# Mutating a nanobody against gamma-butyrobetaine dioxygenase

The target was gamma-butyrobetaine dioxygenase from Planctomycetaceae, possibly a single domain of it: MSVLPPESIKAQISTQVLEMTWQEQEKPFAIPFRVLRGLCPCAVCVNEMTGVRTYFVDDAPEDIQPEKMELIGNYAVKILWSDGHTTGLYTWEYLKKIQRESQSESQITDAL

The starting nanobody, numbered sequentially rather than by an antibody scheme, was: EVQLVESGGGLVQPGGSLRLSCAASGFRFYRHAMSWVRQAPGKGLEWVAVIDDDGSDTDYVDSVKGRFTISRDNAKKSLYLQMNSLRAEDTAVYYCARVRIYIERGGYEFDVRGQGTLVTVSS

All structures and binding effects described here were predicted by computation, and none was measured in an experiment.

## Arg31→Leu, Arg100→Asp and Glu104→Leu

Swapped into the starting design, these mutations were predicted to impair binding. Arg31 had touched target Thr21 and Glu26, Arg100 had paired backbones with target Ile9, and Glu104 had hydrogen-bonded to target Ala11, Ile13 and Ser14. The candidate could not be placed reliably, but leucine's inability to form side-chain hydrogen bonds may have mattered. The starting nanobody remained the working design.

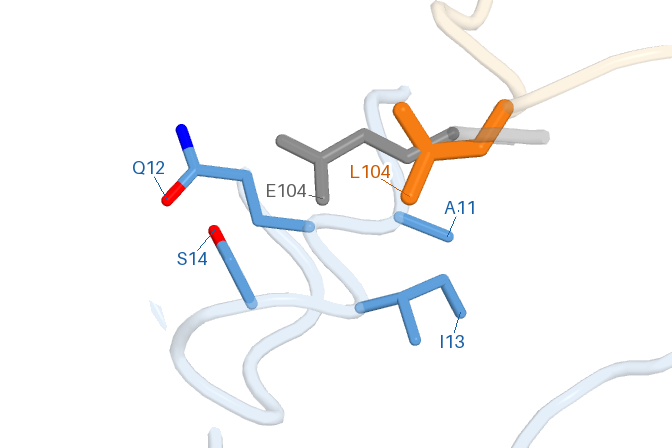
Glu104→Leu is overlaid on the earlier pose, with the old side chain gray, the new one orange and target Ala11 to Ser14 blue. The close-ups each come from a single predicted structure, whose polar contacts are dashed; a bond that most other predictions lack is treated as absent in the text.

## Arg31→Met, His32→Asp and Tyr102→Val

This candidate was predicted to be a poorer binder than the working design. His32 had hydrogen-bonded to target Glu7, and Tyr102 had rested against target Lys10. The new contacts were uncertain, though aspartate might repel Glu7, and valine would offer less surface to the lysine.

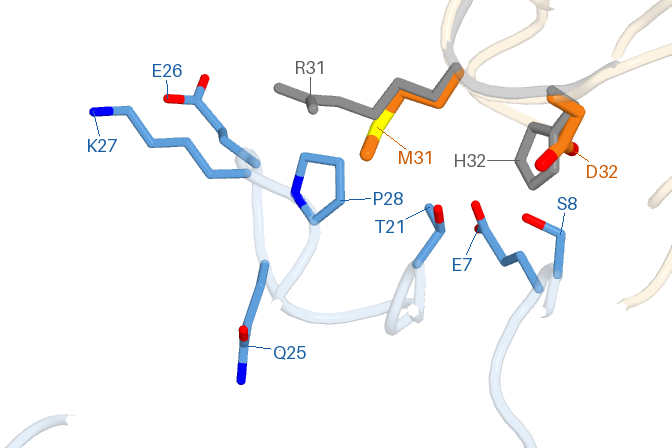
Arg31→Met and His32→Asp are overlaid on the earlier pose near target Glu7, Thr21 and Glu26.

## Arg31→Leu and Glu104→Gly

The computed binding outlook for this pair was negative, and no dependable complex emerged. Leucine removed a polar group beside target Glu26, while glycine removed the side chain that had lain along target Gln12 and Ile13. Glycine may also have loosened the binder's CDR3 loop.

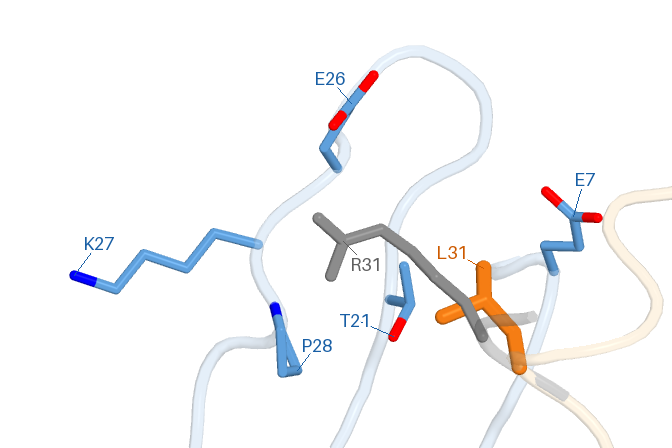
Arg31→Leu is shown with target Glu7, Thr21 and Glu26.

## Phe27→Ile, Arg98→Phe and Tyr102→His

In the working design, these changes weakened predicted binding. Phe27 had made no lasting target contact and Arg98 had only grazed target Glu7, whereas Tyr102 had paired backbones with target Ile9 and Ala11. With no trustworthy model of the complex, altered contacts could not be distinguished from altered loop shape.

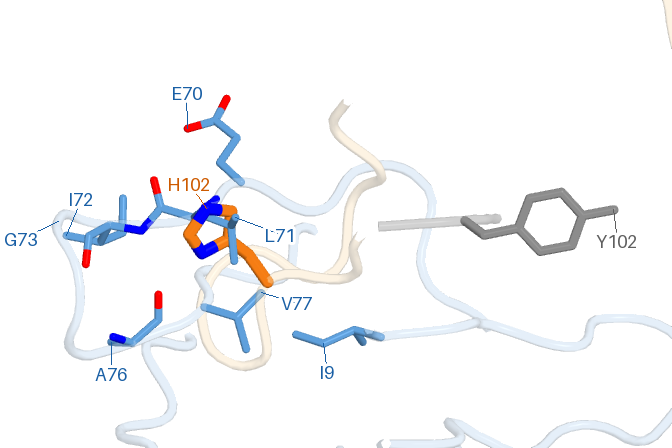
Tyr102→His is overlaid on the earlier pose near target Ile9, Glu70 and Leu71.

## Tyr102→Gln and Glu104→Met

With these mutations, the nanobody was expected to bind less well than the working design. Both original residues had hydrogen-bonded to the backbone of target Ala11. Their replacements could in principle do the same, so losing the ring or the carboxylate seemed the likelier cost, although the new pose was unresolved.

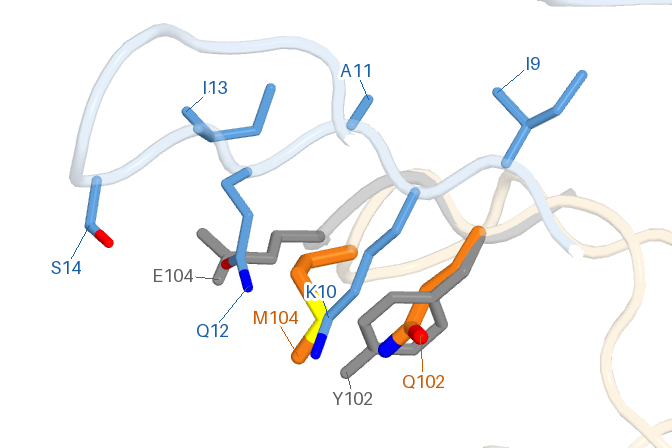
Tyr102→Gln and Glu104→Met are shown along target Ile9 to Ser14.

## Arg28→Asn and Glu104→Tyr

The binding forecast for this pair was unfavorable. Arg28 had formed a salt bridge with target Glu7 and hydrogen bonds to the backbone of target Trp22, Gln23 and Gln25. No clear pose emerged, but short, neutral asparagine probably could not span that network, and tyrosine may have fitted poorly beside target Ser14.

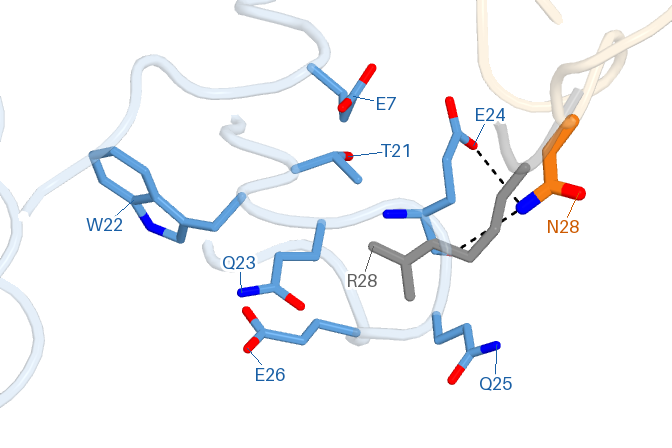
Arg28→Asn is shown with target Glu7, Trp22, Gln23 and Gln25.

## Ile103→Val and Glu104→Leu

Introducing these mutations impaired modelled binding. Ile103 had nestled among target Ala11, Ile13, Lys68 and Met69, beside the hydrogen bonds made by Glu104. Trimming one side chain and making its neighbor nonpolar could have weakened this patch, though the candidate's placement was too uncertain to tell.

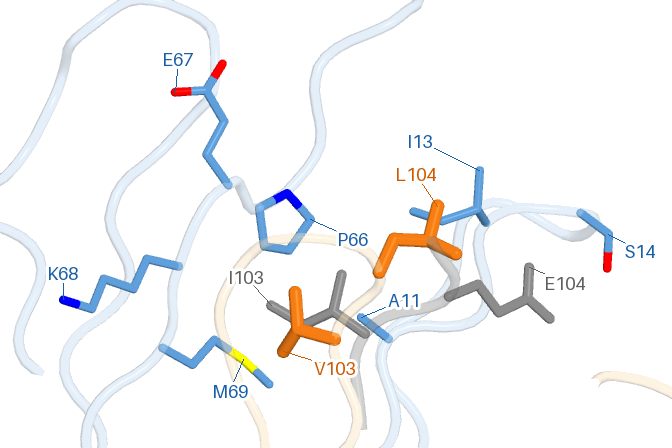
Ile103→Val and Glu104→Leu are shown with target Ala11, Ile13, Ser14 and Met69.

## Ile101→Leu and Glu109→Ile

This pair gave a poorer predicted binder than the working design. Ile101 had lain against target Met69, Glu70 and Leu71, and Glu109 had hydrogen-bonded to the backbone of that leucine. Either the changed branching at 101 or the lost polar group at 109 might have contributed, but no reliable structure settled it.

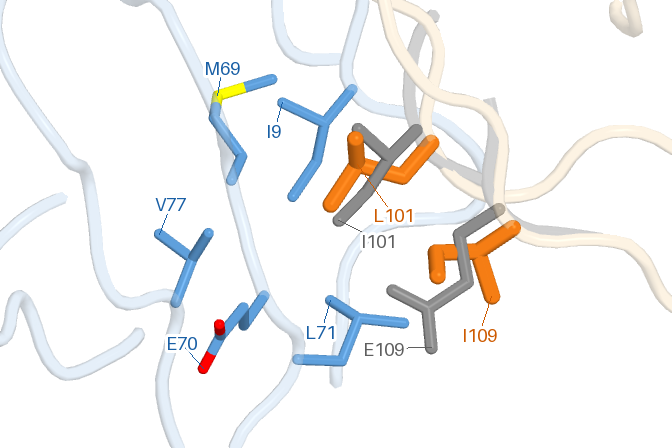
Ile101→Leu and Glu109→Ile are shown with target Met69, Glu70 and Leu71.

## Phe27→Trp, Val99→Ala and Ile103→Val

The predicted effect on binding was neutral. Neither Trp27 nor Ala99 held a steady target contact. Val103 kept target Met69 but exchanged Ala11, Ile13 and Lys68 for Ile9 and Leu71, apparently a comparable hydrophobic seat. Binder Arg31 gained contacts with target Glu7 and Trp22, as did binder Asp52 with target Lys10, without net benefit. The mutations were not kept.

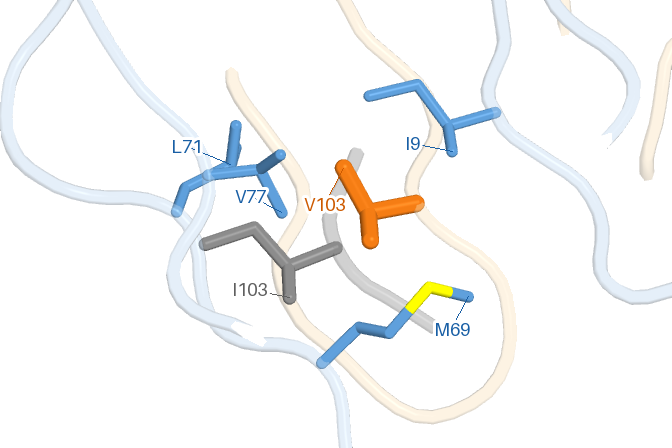
Ile103→Val is shown near target Ile9, Met69 and Leu71, with the old binder laid onto the new pose.

## Arg28→Ser and Arg105→Gly

Placed in the working design, these mutations reduced predicted binding. Serine lacked the reach and charge that Arg28 had brought to target Glu7, and glycine removed the side chain that had leaned on target Ile13. Either loss was a plausible cause, since the new contacts could not be established.

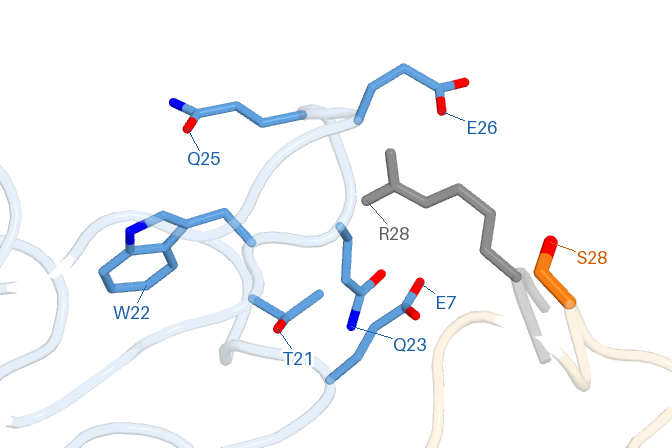
Arg28→Ser is shown with target Glu7, Trp22, Gln23 and Gln25.

## Asp53→Ser, Arg98→Phe and Tyr102→Arg

This candidate was computed to bind more poorly than the working design. Asp53 had brushed target Lys10, against which Tyr102 had packed. Removing an acid and adding a base near that lysine may have been electrostatically unfavorable, although no convincing pose was found.

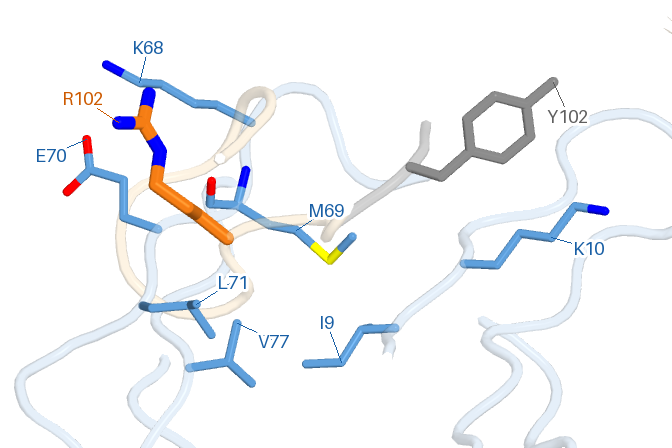
Tyr102→Arg is overlaid on the earlier pose near target Ile9, Lys10 and Met69.

## Arg28→Trp, Val99→Tyr and Ile103→Trp

The modelled outlook for these aromatic substitutions was negative, with no well-defined complex. Tryptophan could not reproduce the salt bridge from Arg28 to target Glu7. The other rings may have crowded the sites where Val99 had skimmed target Ser8 and Ile103 had met target Ala11 and Met69.

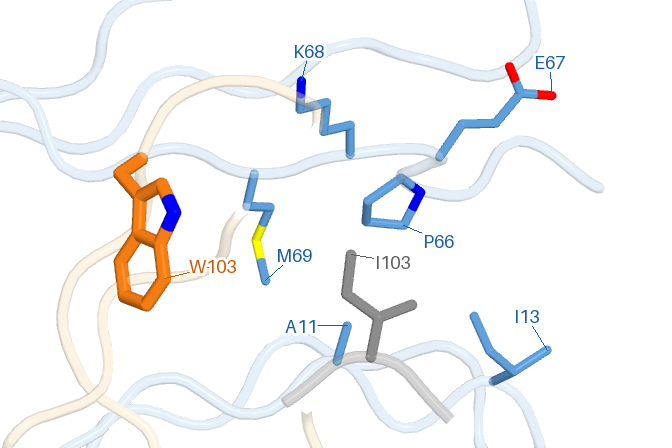
Ile103→Trp is overlaid on the earlier pose near target Ala11, Ile13, Lys68 and Met69.

## Arg31→His and Glu109→Ile

Swapped into the working design, this pair boosted predicted binding. His31 preserved arginine's contacts with target Thr21 and Glu26 and added a hydrogen bond from its own backbone to target Ser8. Ile109 gave up glutamate's hold on target Leu71 and only grazed Met69 and Glu70. Elsewhere, binder Asp52 gained a salt bridge with target Lys10, Arg28 packed against target Glu7, and Ile101 traded target Glu70 for Ile9.

A compact but still polar residue at 31 may have let the loops settle better, though neither mutation was tested alone. Glu109→Ile had earlier accompanied a predicted loss, a reminder that companion mutations matter. Both changes entered the working design.

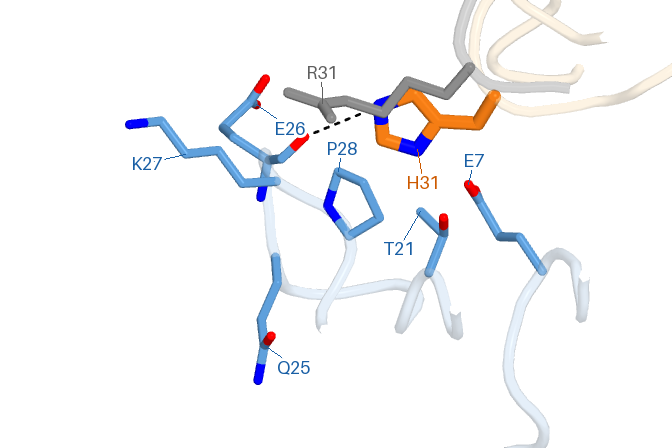
Arg31→His is shown with target Glu7, Thr21 and Glu26.

## Arg100→Phe and Tyr108→Trp

These mutations produced a better predicted binder than the working design. Arg100 had been hydrogen-bonding to the backbone of target Pro6 and Glu7. Phe100 instead packed against target Pro6, Glu7, Ser8, Leu71 and Trp92 while preserving the backbone pairing with Ile9. Binder Ile109 also settled against target Leu71.

A patch lined with proline, leucine and tryptophan plausibly suited an aromatic ring better than a charged group. Position 108 had no persistent target contact before or after, but an indirect contribution remained possible. Both mutations were carried forward.

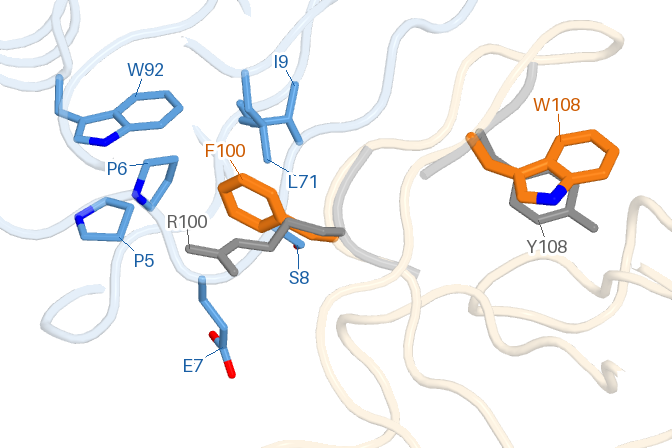
Arg100→Phe and Tyr108→Trp are shown with target Pro6, Ile9, Leu71 and Trp92.

## Tyr30→Arg, Glu104→Gln and Gly107→Pro

The computed binding outlook here was neutral. Arg30 turned tyrosine's faint contact with target Glu26 into a salt bridge, and Pro107 reached target Lys68, which glycine had not. Gln104 retained hydrogen bonds to the target backbone but lost the Ser14 side-chain bond and the packing against Gln12. Binder His31 gained a hydrogen bond to target Glu7, while Ile101 left target Leu71. Gains and losses may have cancelled, and the working design stayed unchanged.

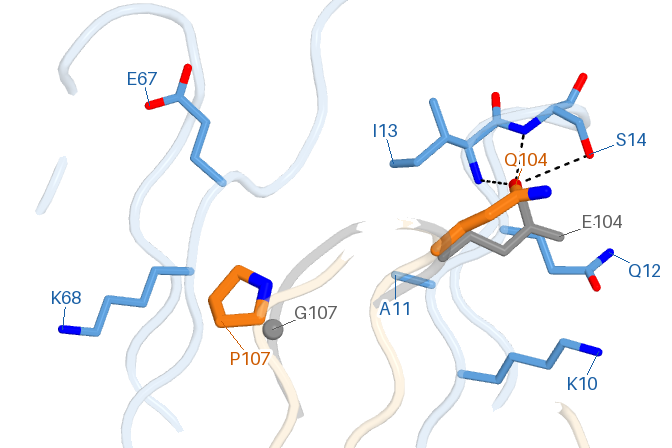
Glu104→Gln and Gly107→Pro are shown with target Gln12, Ile13, Ser14 and Lys68.

## Tyr30→Asn, Ile103→Pro and Glu104→Asp

Together, these changes severely impaired predicted binding and left no credible pose. Tyr30 had scarcely met the target, but Ile103 and Glu104 had gripped its Ala11 to Ser14 stretch. Proline may have distorted the binder's paired backbone, and the shorter aspartate may have failed to reach target Ser14.

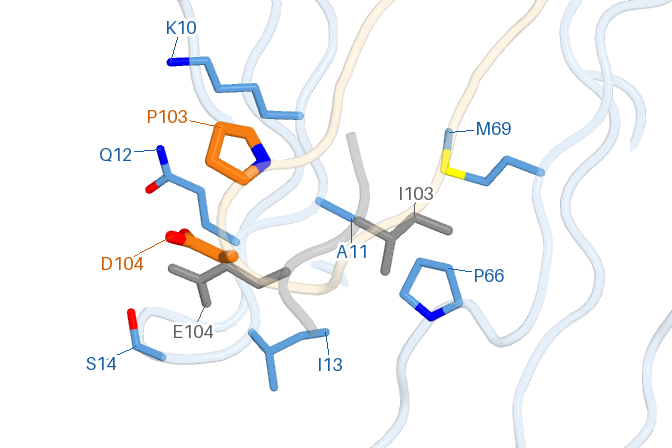
Glu104→Asp and Ile103→Pro are shown with target Ala11, Ile13, Ser14 and Met69.

## His31→Leu and His32→Phe

This candidate was predicted to be a far poorer binder than the working design. His31 had packed against target Glu7 and Thr21 and hydrogen-bonded to Ser8 and Glu26, whereas Leu31 made only glancing contacts. Phe32 kept histidine's packing against target Glu7 and Ser8, but binder Arg28 lost its own against Glu7. This polar, acidic surface seemed ill suited to the nonpolar pair.

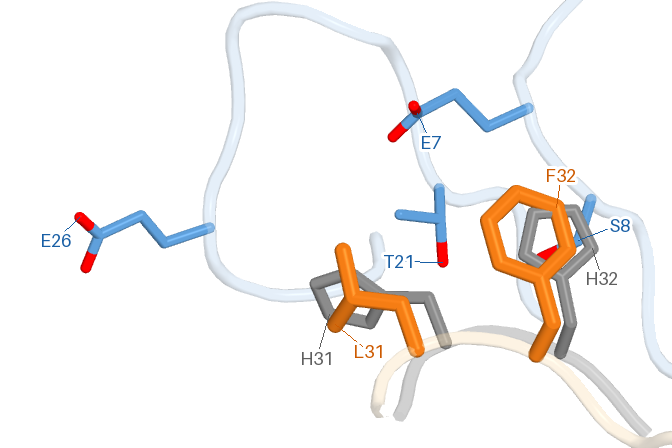
His31→Leu and His32→Phe are shown with target Glu7, Ser8, Thr21 and Glu26.

## Asp52→Tyr, Phe100→Leu and Tyr102→Phe

The binding forecast for this set was strongly negative. Tyr52 forfeited the salt bridge to target Lys10. Leu100 still reached target Leu71 and Trp92 but no longer covered Pro6, Glu7 and Ser8, while Phe102 kept tyrosine's contacts. Binder His31 lost target Ser8 and Thr21, although both CDR1 histidines gained hydrogen bonds to target Glu7. The contacts pointed toward positions 52 and 100 without isolating either.

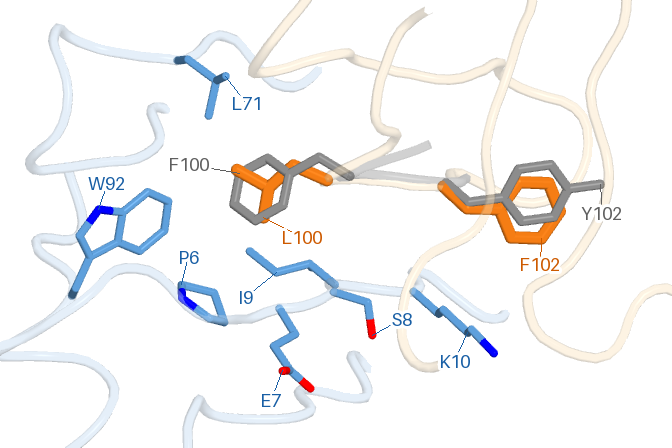
Phe100→Leu and Tyr102→Phe are shown with target Pro6, Lys10, Leu71 and Trp92.

## Tyr30→Arg, Ala33→Gly and Gly107→Pro

Added to the working design, these mutations strengthened predicted binding. Arg30 again replaced a marginal contact with a salt bridge to target Glu26, Pro107 again met target Lys68, and binder Ile101 again left target Leu71. Position 33 made no steady target contact as either residue.

Unlike the earlier neutral candidate carrying Arg30 and Pro107, this one retained Glu104 and added Gly33. The advantage could therefore have come from glutamate's fuller contacts, from extra freedom in CDR1, or from both. All three mutations were kept.

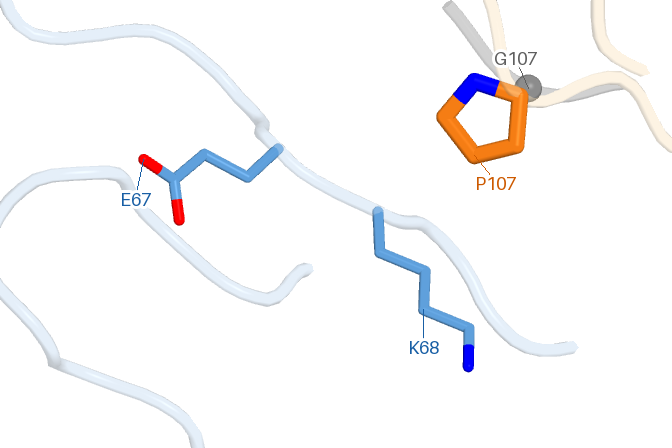
Gly107→Pro is shown with target Glu67 and Lys68.

## The final design and the target's preferences

The best design combined Tyr30→Arg, Arg31→His, Ala33→Gly, Arg100→Phe, Gly107→Pro, Tyr108→Trp and Glu109→Ile. It was predicted to bind far better than the starting nanobody, with a confidently modelled interface.

Its sequence was: EVQLVESGGGLVQPGGSLRLSCAASGFRFRHHGMSWVRQAPGKGLEWVAVIDDDGSDTDYVDSVKGRFTISRDNAKKSLYLQMNSLRAEDTAVYYCARVFIYIERGPWIFDVRGQGTLVTVSS

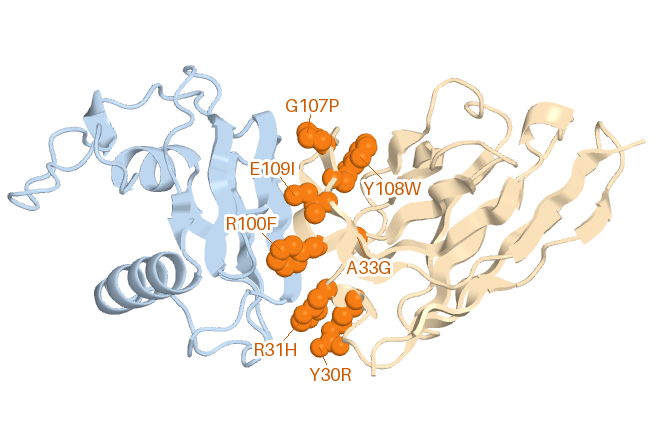
The final complex is shown with the target pale blue, the binder pale orange and the mutated side chains as orange spheres.

The predictions favored a CDR3 whose backbone paired with target Ile9 and Ala11 through positions 100, 102 and 104. The preferred side chains were phenylalanine at 100 against target Pro6, Leu71 and Trp92, an aromatic ring at 102 beside target Lys10, and glutamate at 104 reaching target Ser14. Isoleucines at 101, 103 and 109 and proline at 107 supplied the surrounding nonpolar packing.

Outside CDR3, the predictions favored complementary charge and polarity: arginines at 28 and 30 facing target Glu7 and Glu26, histidines at 31 and 32, and aspartates at 52 and 53 facing target Lys10. They disfavored candidates that replaced Arg28 or Asp52, put leucine or methionine at 31, put proline or tryptophan at 103, or made 104 shorter or hydrophobic. Because every candidate carried several mutations, these preferences remained inferences from combinations.